# Mutating a nanobody against a Flavobacterium MORN repeat protein

The starting design is a nanobody that lies across the strands of its target, a MORN repeat protein from Flavobacterium, touching it with all three CDR loops and part of the framework. Every structure and binding outcome here comes from computation rather than measurement.

Target sequence: MSLKQSNKNRIDFQNIQFGDLDYGGSRQVLFNGNLFSGYVVYDRHKNGNVEIEIEYKNGSRAGWENRYNINGQLVNSCLTVGQTILEVYKYDDNGNLIEHRKIVEDVYYQEMVTRFQLD

Starting nanobody: EVQLVESGGGVVQPGGSLRLSCAASGFTPRIFLMYWYRQAAGIERELIAAINRNGGTNYVDSVKGRFTISRDNSENTMYLQMNSLRAEDTGLYYCATLVREGFTGLLEYWGQGTLVTVSS

This is the structural model for those sequences.
């Protein structure tokens, strides 16, 4: 079974705080003193639409990495844990799915989804 | 492939200033985020400042108000102005970039670091 990207809370990266190191050697992401779950927007197009966002769960990088075109349409979405890509979706500029690929074996995929509570 | 070269490290007295530079060269498509990490002896690397393409910045509390990150997109160069330096700022300073190459994922590239020593 494959997950599909969904909307979640967003904050811009300039509004996060950095916390303690996580298991992967990266700083945890906090918002208002709490470990953040949701999307951190790292870049926007000139018109202000989101271009790149990365999901965090309990302050750690886990979940979707999304890229949007200037019109706000999702063109690429990758499910990841740390540096490991589990699943990739690619869309054309009209929102039609043009590629969907599970990168890892199903058993490993389900283990990562369960362990990191991916959704 | 992105290649990163840091410069500007050195020895400085407490209260002094240094300006670090990080130049990205080689194949440089969209560089979405540039950042500085530092590593003191016996401690894990820590992210200290980041800047996106549009000039948005973020700093850890320990450097906020003392360090300023800036970026020249026309030359893919990032700067870190470090003022009011303290002994605890001593360490190896790395620049890093986040880029998108090809179809999948985001890639992170690292420089080799430049040493900053704050001592009496």
């Amino acid at each position: 079974m494959s997950l599909k990207q969904s909307n979640k809370n967003r904050i811009d990266f300039q509004n996060i705080q950095f916390g303690d190191l996580d298991y992967g050697g990266s700083r945890q992401v906090l918002f208002n003193g709490n470990l953040f779950s949701g999307y951190v927007v790292y870049d926007r197009h000139k018109n202000g639409n989101v271009e790149i966002e990365i999901e965090y769960k309990n302050g750690s990088r886990a979940g979707w990495e999304n890229r949007y075109n200037i019109n706000g349409q999702l063109v690429n979405s990758c499910l990841t844990v740390g540096q490991t890509i589990l699943e990739v979706y690619k869309y054309d500029d009209n929102g039609n799915l043009i590629e969907h690929r599970k990168i890892v074996e199903d058993v490993y995929y389900q283990e990562m989804v369960t362990r990191f509570q991916l959704d | 492939e992105v290649q990163l070269v840091e410069s500007g490290g050195g020895v400085v007295q407490p209260g002094g200033s240094l300006r670090l530079s990080c130049a990205a060269s080689g194949f440089t498509p969209r560089i979405f985020l540039m950042y500085w990490y530092r590593q003191a002896a016996g401690i894990e690397r820590e992210l200290i400042a980041a800047i996106n393409r549009n000039g948005g910045t973020n700093y850890v509390d320990s450097v906020k108000g003392r360090f300023t990150i800036s970026r020249d997109n026309s030359e893919n160069t990032m700067y870190l102005q470090m003022n009011s330096l303290r002994a605890e700022d001593t360490g190896l300073y790395y620049c890093a970039t986040l880029v998108r190459e090809g179809f999948t994922g985001l890639l992170e590239y690292w420089g080799q670091g430049t040493l900053v020593t704050v001592s009496s």

Numbering is sequential along each chain, not by an antibody scheme. CDR1 and CDR2 meet the target's Phe13, Tyr42 and acidic Asp43 and Glu51, while CDR3 reaches its Asn76, Val88 and Lys90. Each variant is built on and compared with the template, the best design so far. Residues belong to the nanobody unless assigned to the target.

## Ala50Trp, Asn58Leu, Leu98Tyr and Phe103His

In CDR2, Ala50 grazes target Phe13, and Asn58 hydrogen-bonds to the target backbone at Phe13 and Ile16. In CDR3, Leu98 brushes target Ile54, and Phe103 rests on target Val88, Lys90 and Glu99. What happens when all four change?

The calculation strongly disfavors the variant and finds no reliable placement for it, leaving no contacts to explain why.

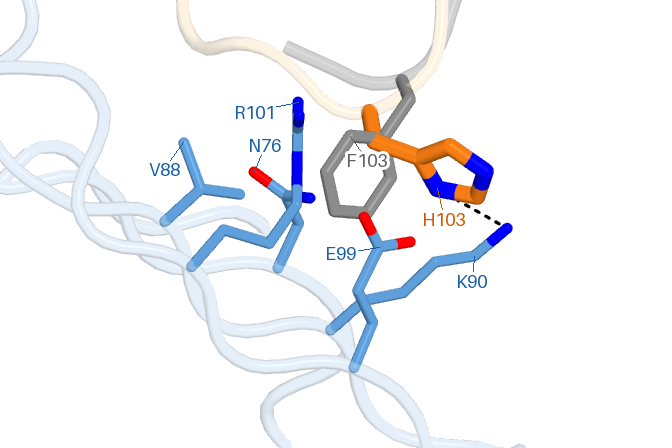
Phe103His, with the old side chain gray, the new one orange, and target residues including Asn76, Val88 and Lys90 blue. Here and below, any dashes link polar atoms that lie close in one sampled model; some don't hold up in repeat predictions, and the text doesn't count them.

## Leu33Arg and Phe103Trp

Leu33 in CDR1 sits against target Phe13 and Tyr42, and Phe103 against target Val88 and Lys90. How do a charge and a larger ring fare?

They underperform badly in silico, with no dependable pose. Burying a charge or crowding CDR3 could each be responsible.

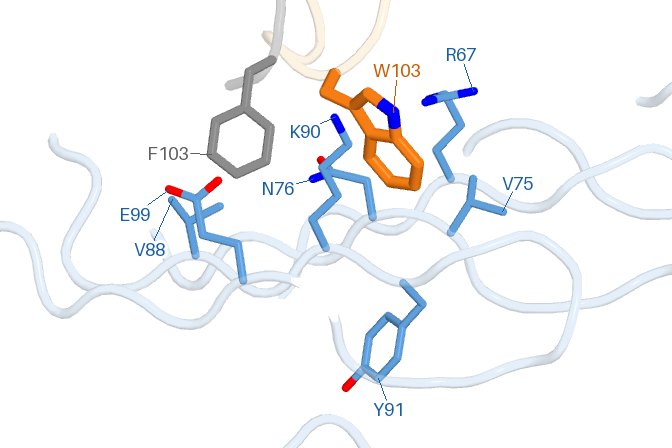
Phe103Trp, laid onto the earlier pose, near target Asn76, Val88 and Lys90.

## Gly56Ala and Val99Ala

Gly56 in CDR2 just reaches target Phe13, while Val99 in CDR3 has no lasting contact. Does alanine at both matter?

The pair is expected to enhance affinity and enters the template. Ala56 settles on target Phe13, plausibly helping through its added methyl, though neither mutation is tested alone. Elsewhere, the Leu106 backbone gains hydrogen bonds to target Arg61 and Glu65.

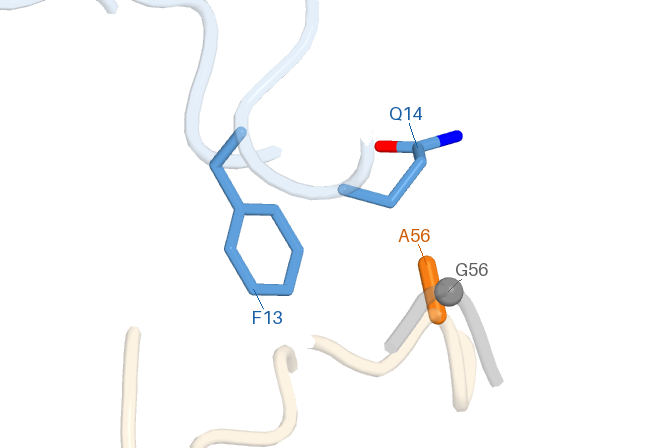
Gly56Ala beside target Phe13 and Gln14.

## Asn54Asp, Ala56Leu, Asn58Ser and Thr104Val

Asn54 in CDR2 hydrogen-bonds to target Asp43 and the Arg44 backbone. Ala56 and Asn58 touch target Phe13, and Thr104 in CDR3 skims target Cys78 and Ile85. What does replacing them do?

Predicted affinity drops sharply, and no trustworthy pose emerges. Repulsion between Asp54 and target Asp43 is one possible cause.

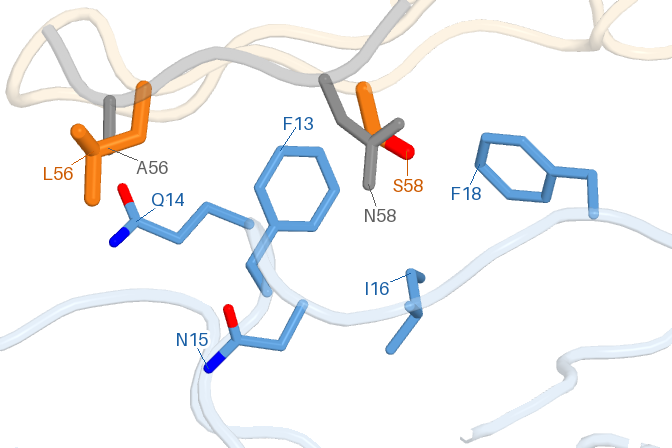
Asn58Ser and Ala56Leu near target Phe13, Gln14, Ile16 and Phe18.

## Arg53Phe, Arg100Ser, Phe103Ile and Leu107Trp

In this template, Arg53 in CDR2 only grazes target Asp43. In CDR3, Arg100 pairs with target Glu65 but lies near the target's like-charged Arg67, Phe103 touches target Lys90 and Arg101, and Leu107 brushes target Gln83 and Ile85. How does a less charged set compare?

It performs about equally in silico, so the template stays. Ser100 hydrogen-bonds to target Arg67, Ile103 keeps target Lys90, and Trp107 meets target Ile85. These contacts may offset the lost salt bridge.

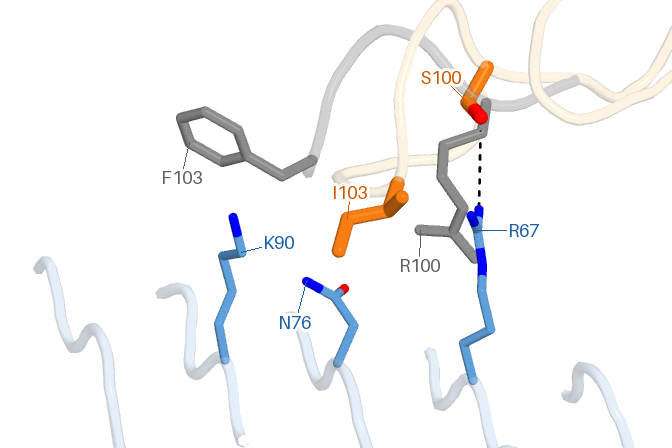
Phe103Ile and Arg100Ser near target Arg67, Asn76 and Lys90, with the old binder laid onto the new pose.

## Leu33Tyr

Leu33 nestles against target Phe13 and Tyr42. What if it becomes aromatic too?

Tyrosine is disfavored by the calculation. It keeps the same partners, so the contacts do not explain the loss.

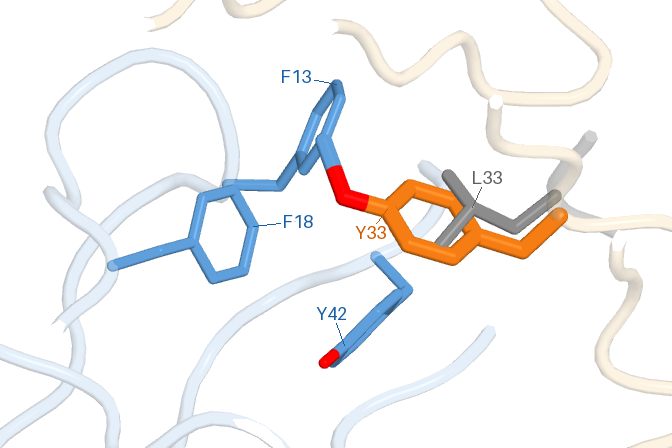
Leu33Tyr among target Phe13, Phe18 and Tyr42.

## Leu106Ala

Leu106 in CDR3 leans on target Ile52 and Glu65, while its backbone bonds to target Arg61 and Glu65. What comes of trimming it?

Alanine outperforms leucine in silico and is carried forward. The side-chain packing disappears but the backbone bonds remain, suggesting that the main chain does the useful work here.

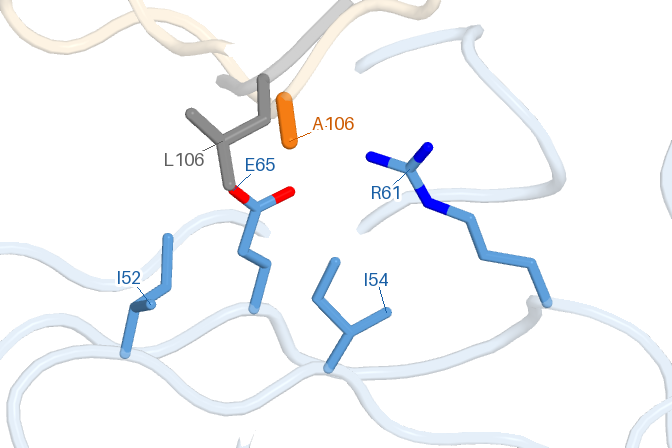
Leu106Ala near target Ile52, Ile54, Arg61 and Glu65.

## Asn58Leu and Phe103Gly

Asn58 bonds to the target backbone, and Phe103 now lies against target Asn76 and Lys90. How do leucine and glycine serve instead?

They are expected to reduce affinity. Leu58 touches target Phe13 and Phe18 without hydrogen bonding, and Gly103 hardly reaches the target. Losing the ring may be the cost, though the mutations are not separated here.

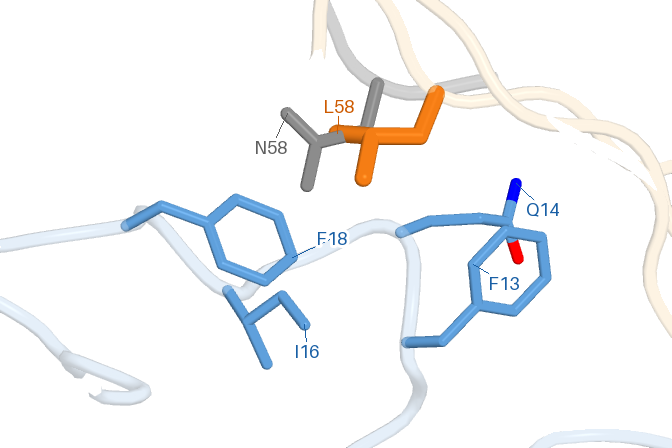
Asn58Leu beside target Phe13, Ile16 and Phe18.

## Asn52Lys and Arg100Lys

Asn52 in CDR2 touches target Phe13 and bonds to the backbone of target Tyr42. Arg100 contacts target Arg67 and Asn76. What does lysine bring to each?

The variant underperforms in silico. Lys52 keeps those contacts and Lys100 pairs with target Glu65, but Leu33 loses target Tyr42 and Arg53 loses its salt bridge to target Glu51. These indirect losses may outweigh the gain.

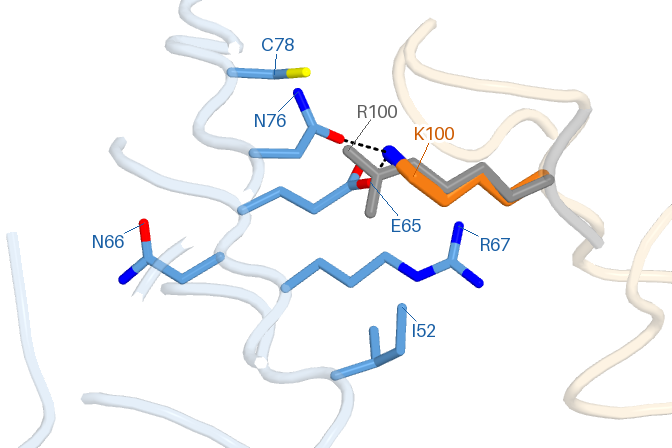
Arg100Lys near target Glu65, Arg67 and Asn76.

## Ala56Trp

Ala56 now rests on target Gln14. How is a much larger side chain received?

The calculation disfavors it. Trp56 keeps target Gln14 and adds target Arg44, so lost contact is not the explanation; its bulk may simply fit awkwardly.

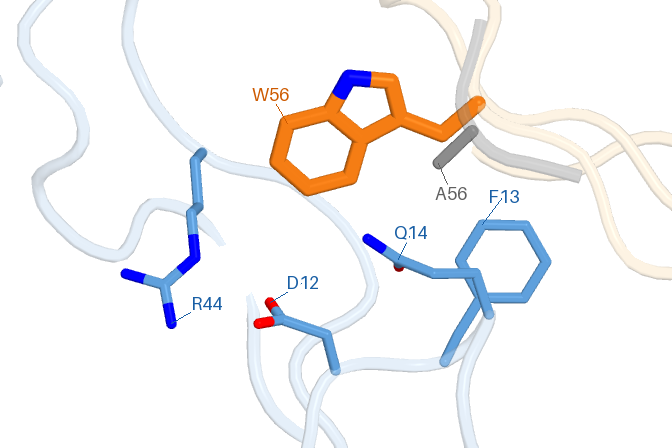
Ala56Trp near target Phe13, Gln14 and Arg44.

## Ile51Trp and Phe103His

Ile51 in CDR2 skims target Phe13, while Phe103 contacts target Asn76 and Lys90. Which way does this pair move the prediction?

Toward reduced affinity, according to the calculation. Trp51 finds no stable partner, His103 stays on target Lys90, and Asn54 loses its bond to target Arg44. A disturbed CDR2 or the more polar ring at 103 could be at fault.

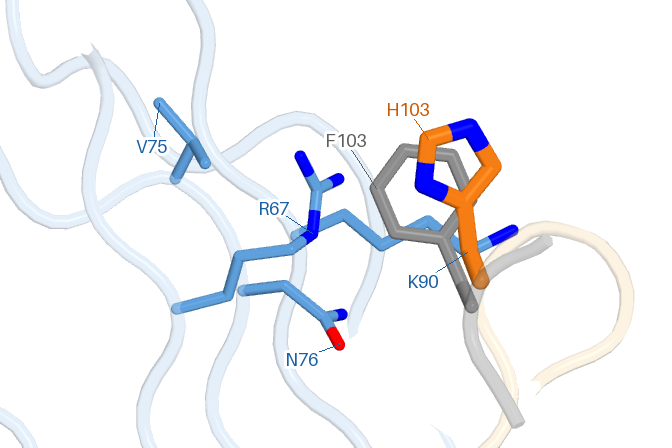
Phe103His near target Arg67, Asn76 and Lys90.

## Phe32Val and Leu107Gln

Phe32 in CDR1 touches target Ile52, and Leu107 touches target Gln83. What follows when one shrinks and the other turns polar?

The calculation favors the variant, which becomes the template. Val32 reaches target Tyr42 as well as Ile52, while Gln107 and the Glu108 backbone hydrogen-bond to target Gln83. Either the closer fit or the polar pairing could contribute.

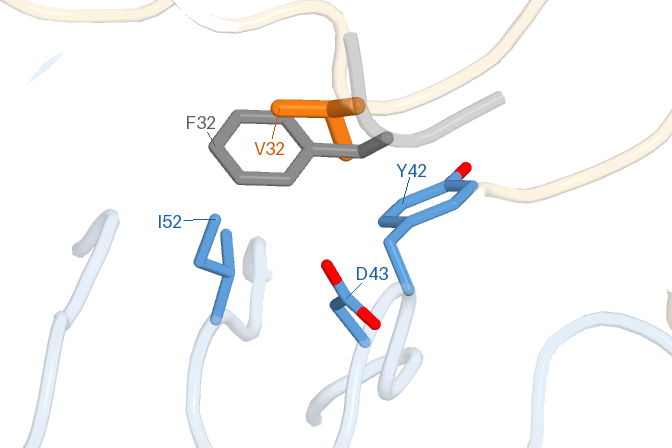
Phe32Val beside target Tyr42, Asp43 and Ile52.

## Asn54Ser, Ala56Thr, Thr104Pro and Gly105Ser

Asn54 bonds to target Asp43 and Arg44, and Ala56 touches target Gln14. In CDR3, Thr104 and Gly105 only brush target Cys78 and Ile85. How do these mutations fare together?

They outperform the template in silico, and all are kept. Ser54 bonds to target Asp43 through side chain and backbone, and Thr56 covers target Phe13 and Gln14. Pro104 and Ser105 settle onto target Cys78 and Ile85, with proline also reaching target Val88. Covering this hydrophobic patch probably helps, but no single mutation can be credited.

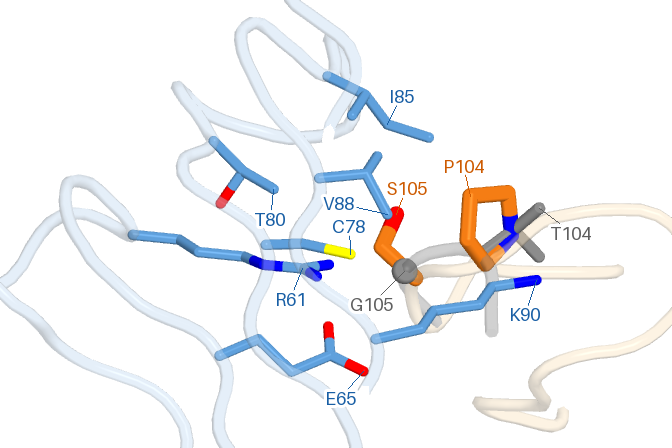
Thr104Pro and Gly105Ser near target Cys78, Ile85 and Val88.

## Arg53Tyr and Leu98Thr

Arg53 forms a salt bridge with target Glu51, and Leu98 lightly touches target Ile54 and Arg61. What do tyrosine and threonine do here?

A large reduction in affinity is expected. The pose shifts, Tyr53 keeps only a backbone bond to target Asp43, and Thr98 has no steady partner. Removing a positive charge from this acidic patch is a plausible cause, even though Arg30 now pairs with target Glu51.

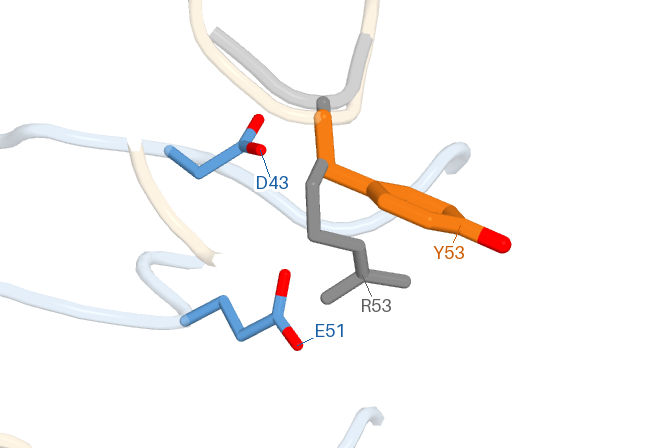
Arg53Tyr beside target Asp43 and Glu51.

## Arg53Phe, Ser54Lys, Thr57Ser and Gln107Ser

Arg53 and Ser54 hold the target's acidic patch, Thr57 in CDR2 grazes target Phe13 and Gln14, and Gln107 bonds to target Gln83. What if the charge moves one position along and two serines come in?

The variant falls far short of the template in silico. Phe53 and Lys54 scarcely reach target Asp43, and Ser107 lets go of target Gln83. A nearby charge apparently cannot replace well-placed polar bonds.

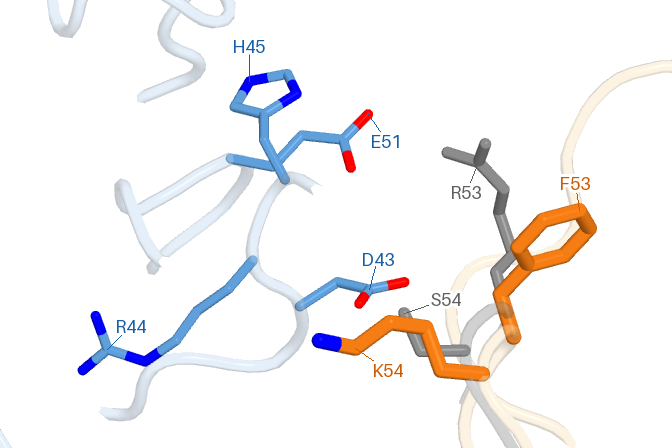
Ser54Lys and Arg53Phe near target Asp43, Arg44, His45 and Glu51.

## Asn58Leu

Asn58 still bonds to the backbone of target Phe13 and Ile16. What does leucine do on its own?

Predicted affinity is essentially unchanged, and the template stays. Leu58 lies against target Phe13 and Phe18, perhaps trading hydrogen bonds for hydrophobic contact. This hints that Phe103Gly drove the loss when the two were paired, although the template differed.

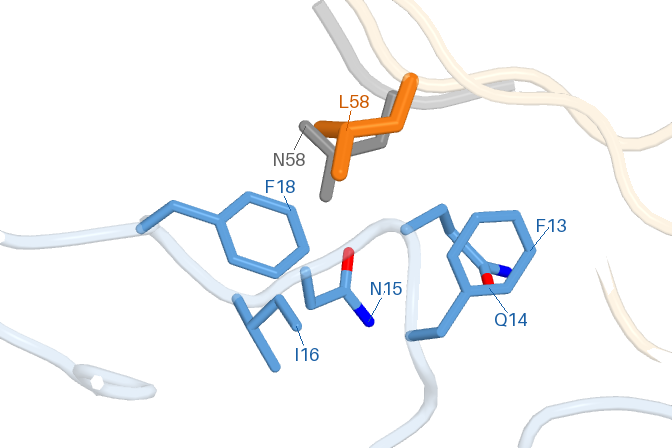
Asn58Leu near target Phe13, Gln14, Ile16 and Phe18.

## The final design and what the target wants

The best design carries Phe32Val, Asn54Ser, Gly56Thr (by way of alanine), Val99Ala, Thr104Pro, Gly105Ser, Leu106Ala and Leu107Gln. It far outperforms the start in silico, with a confidently modelled interface.

Final nanobody: EVQLVESGGGVVQPGGSLRLSCAASGFTPRIVLMYWYRQAAGIERELIAAINRSGTTNYVDSVKGRFTISRDNSENTMYLQMNSLRAEDTGLYYCATLAREGFPSAQEYWGQGTLVTVSS

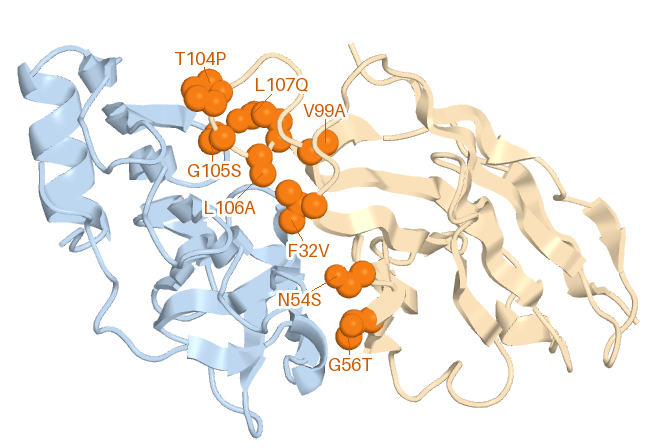
The final complex, with the target pale blue, the binder pale orange, and side chains that differ from the start as orange spheres.

Around target Phe13, Gln14 and Tyr42, the predictions favor modest side chains: Val32, Leu33, and alanine or threonine at 56, with asparagine or leucine tolerated at 58. At target Asp43 and Glu51, they favor positive Arg53 beside a small hydrogen-bond donor at 54. In CDR3, they favor a hydrophobic residue at 103, compact Pro104 and Ser105 over target Cys78 and Ile85, and a small residue at 106 whose backbone bonds to target Arg61 and Glu65. Gln107 adds a polar link to target Gln83.

The predictions argue against large aromatics at 33 and 56. Less directly, since these mutations came in combinations, they also discourage charges at 33, 52 and 54, glycine, histidine or tryptophan at 103, and removing Arg53 when it is paired with target Glu51.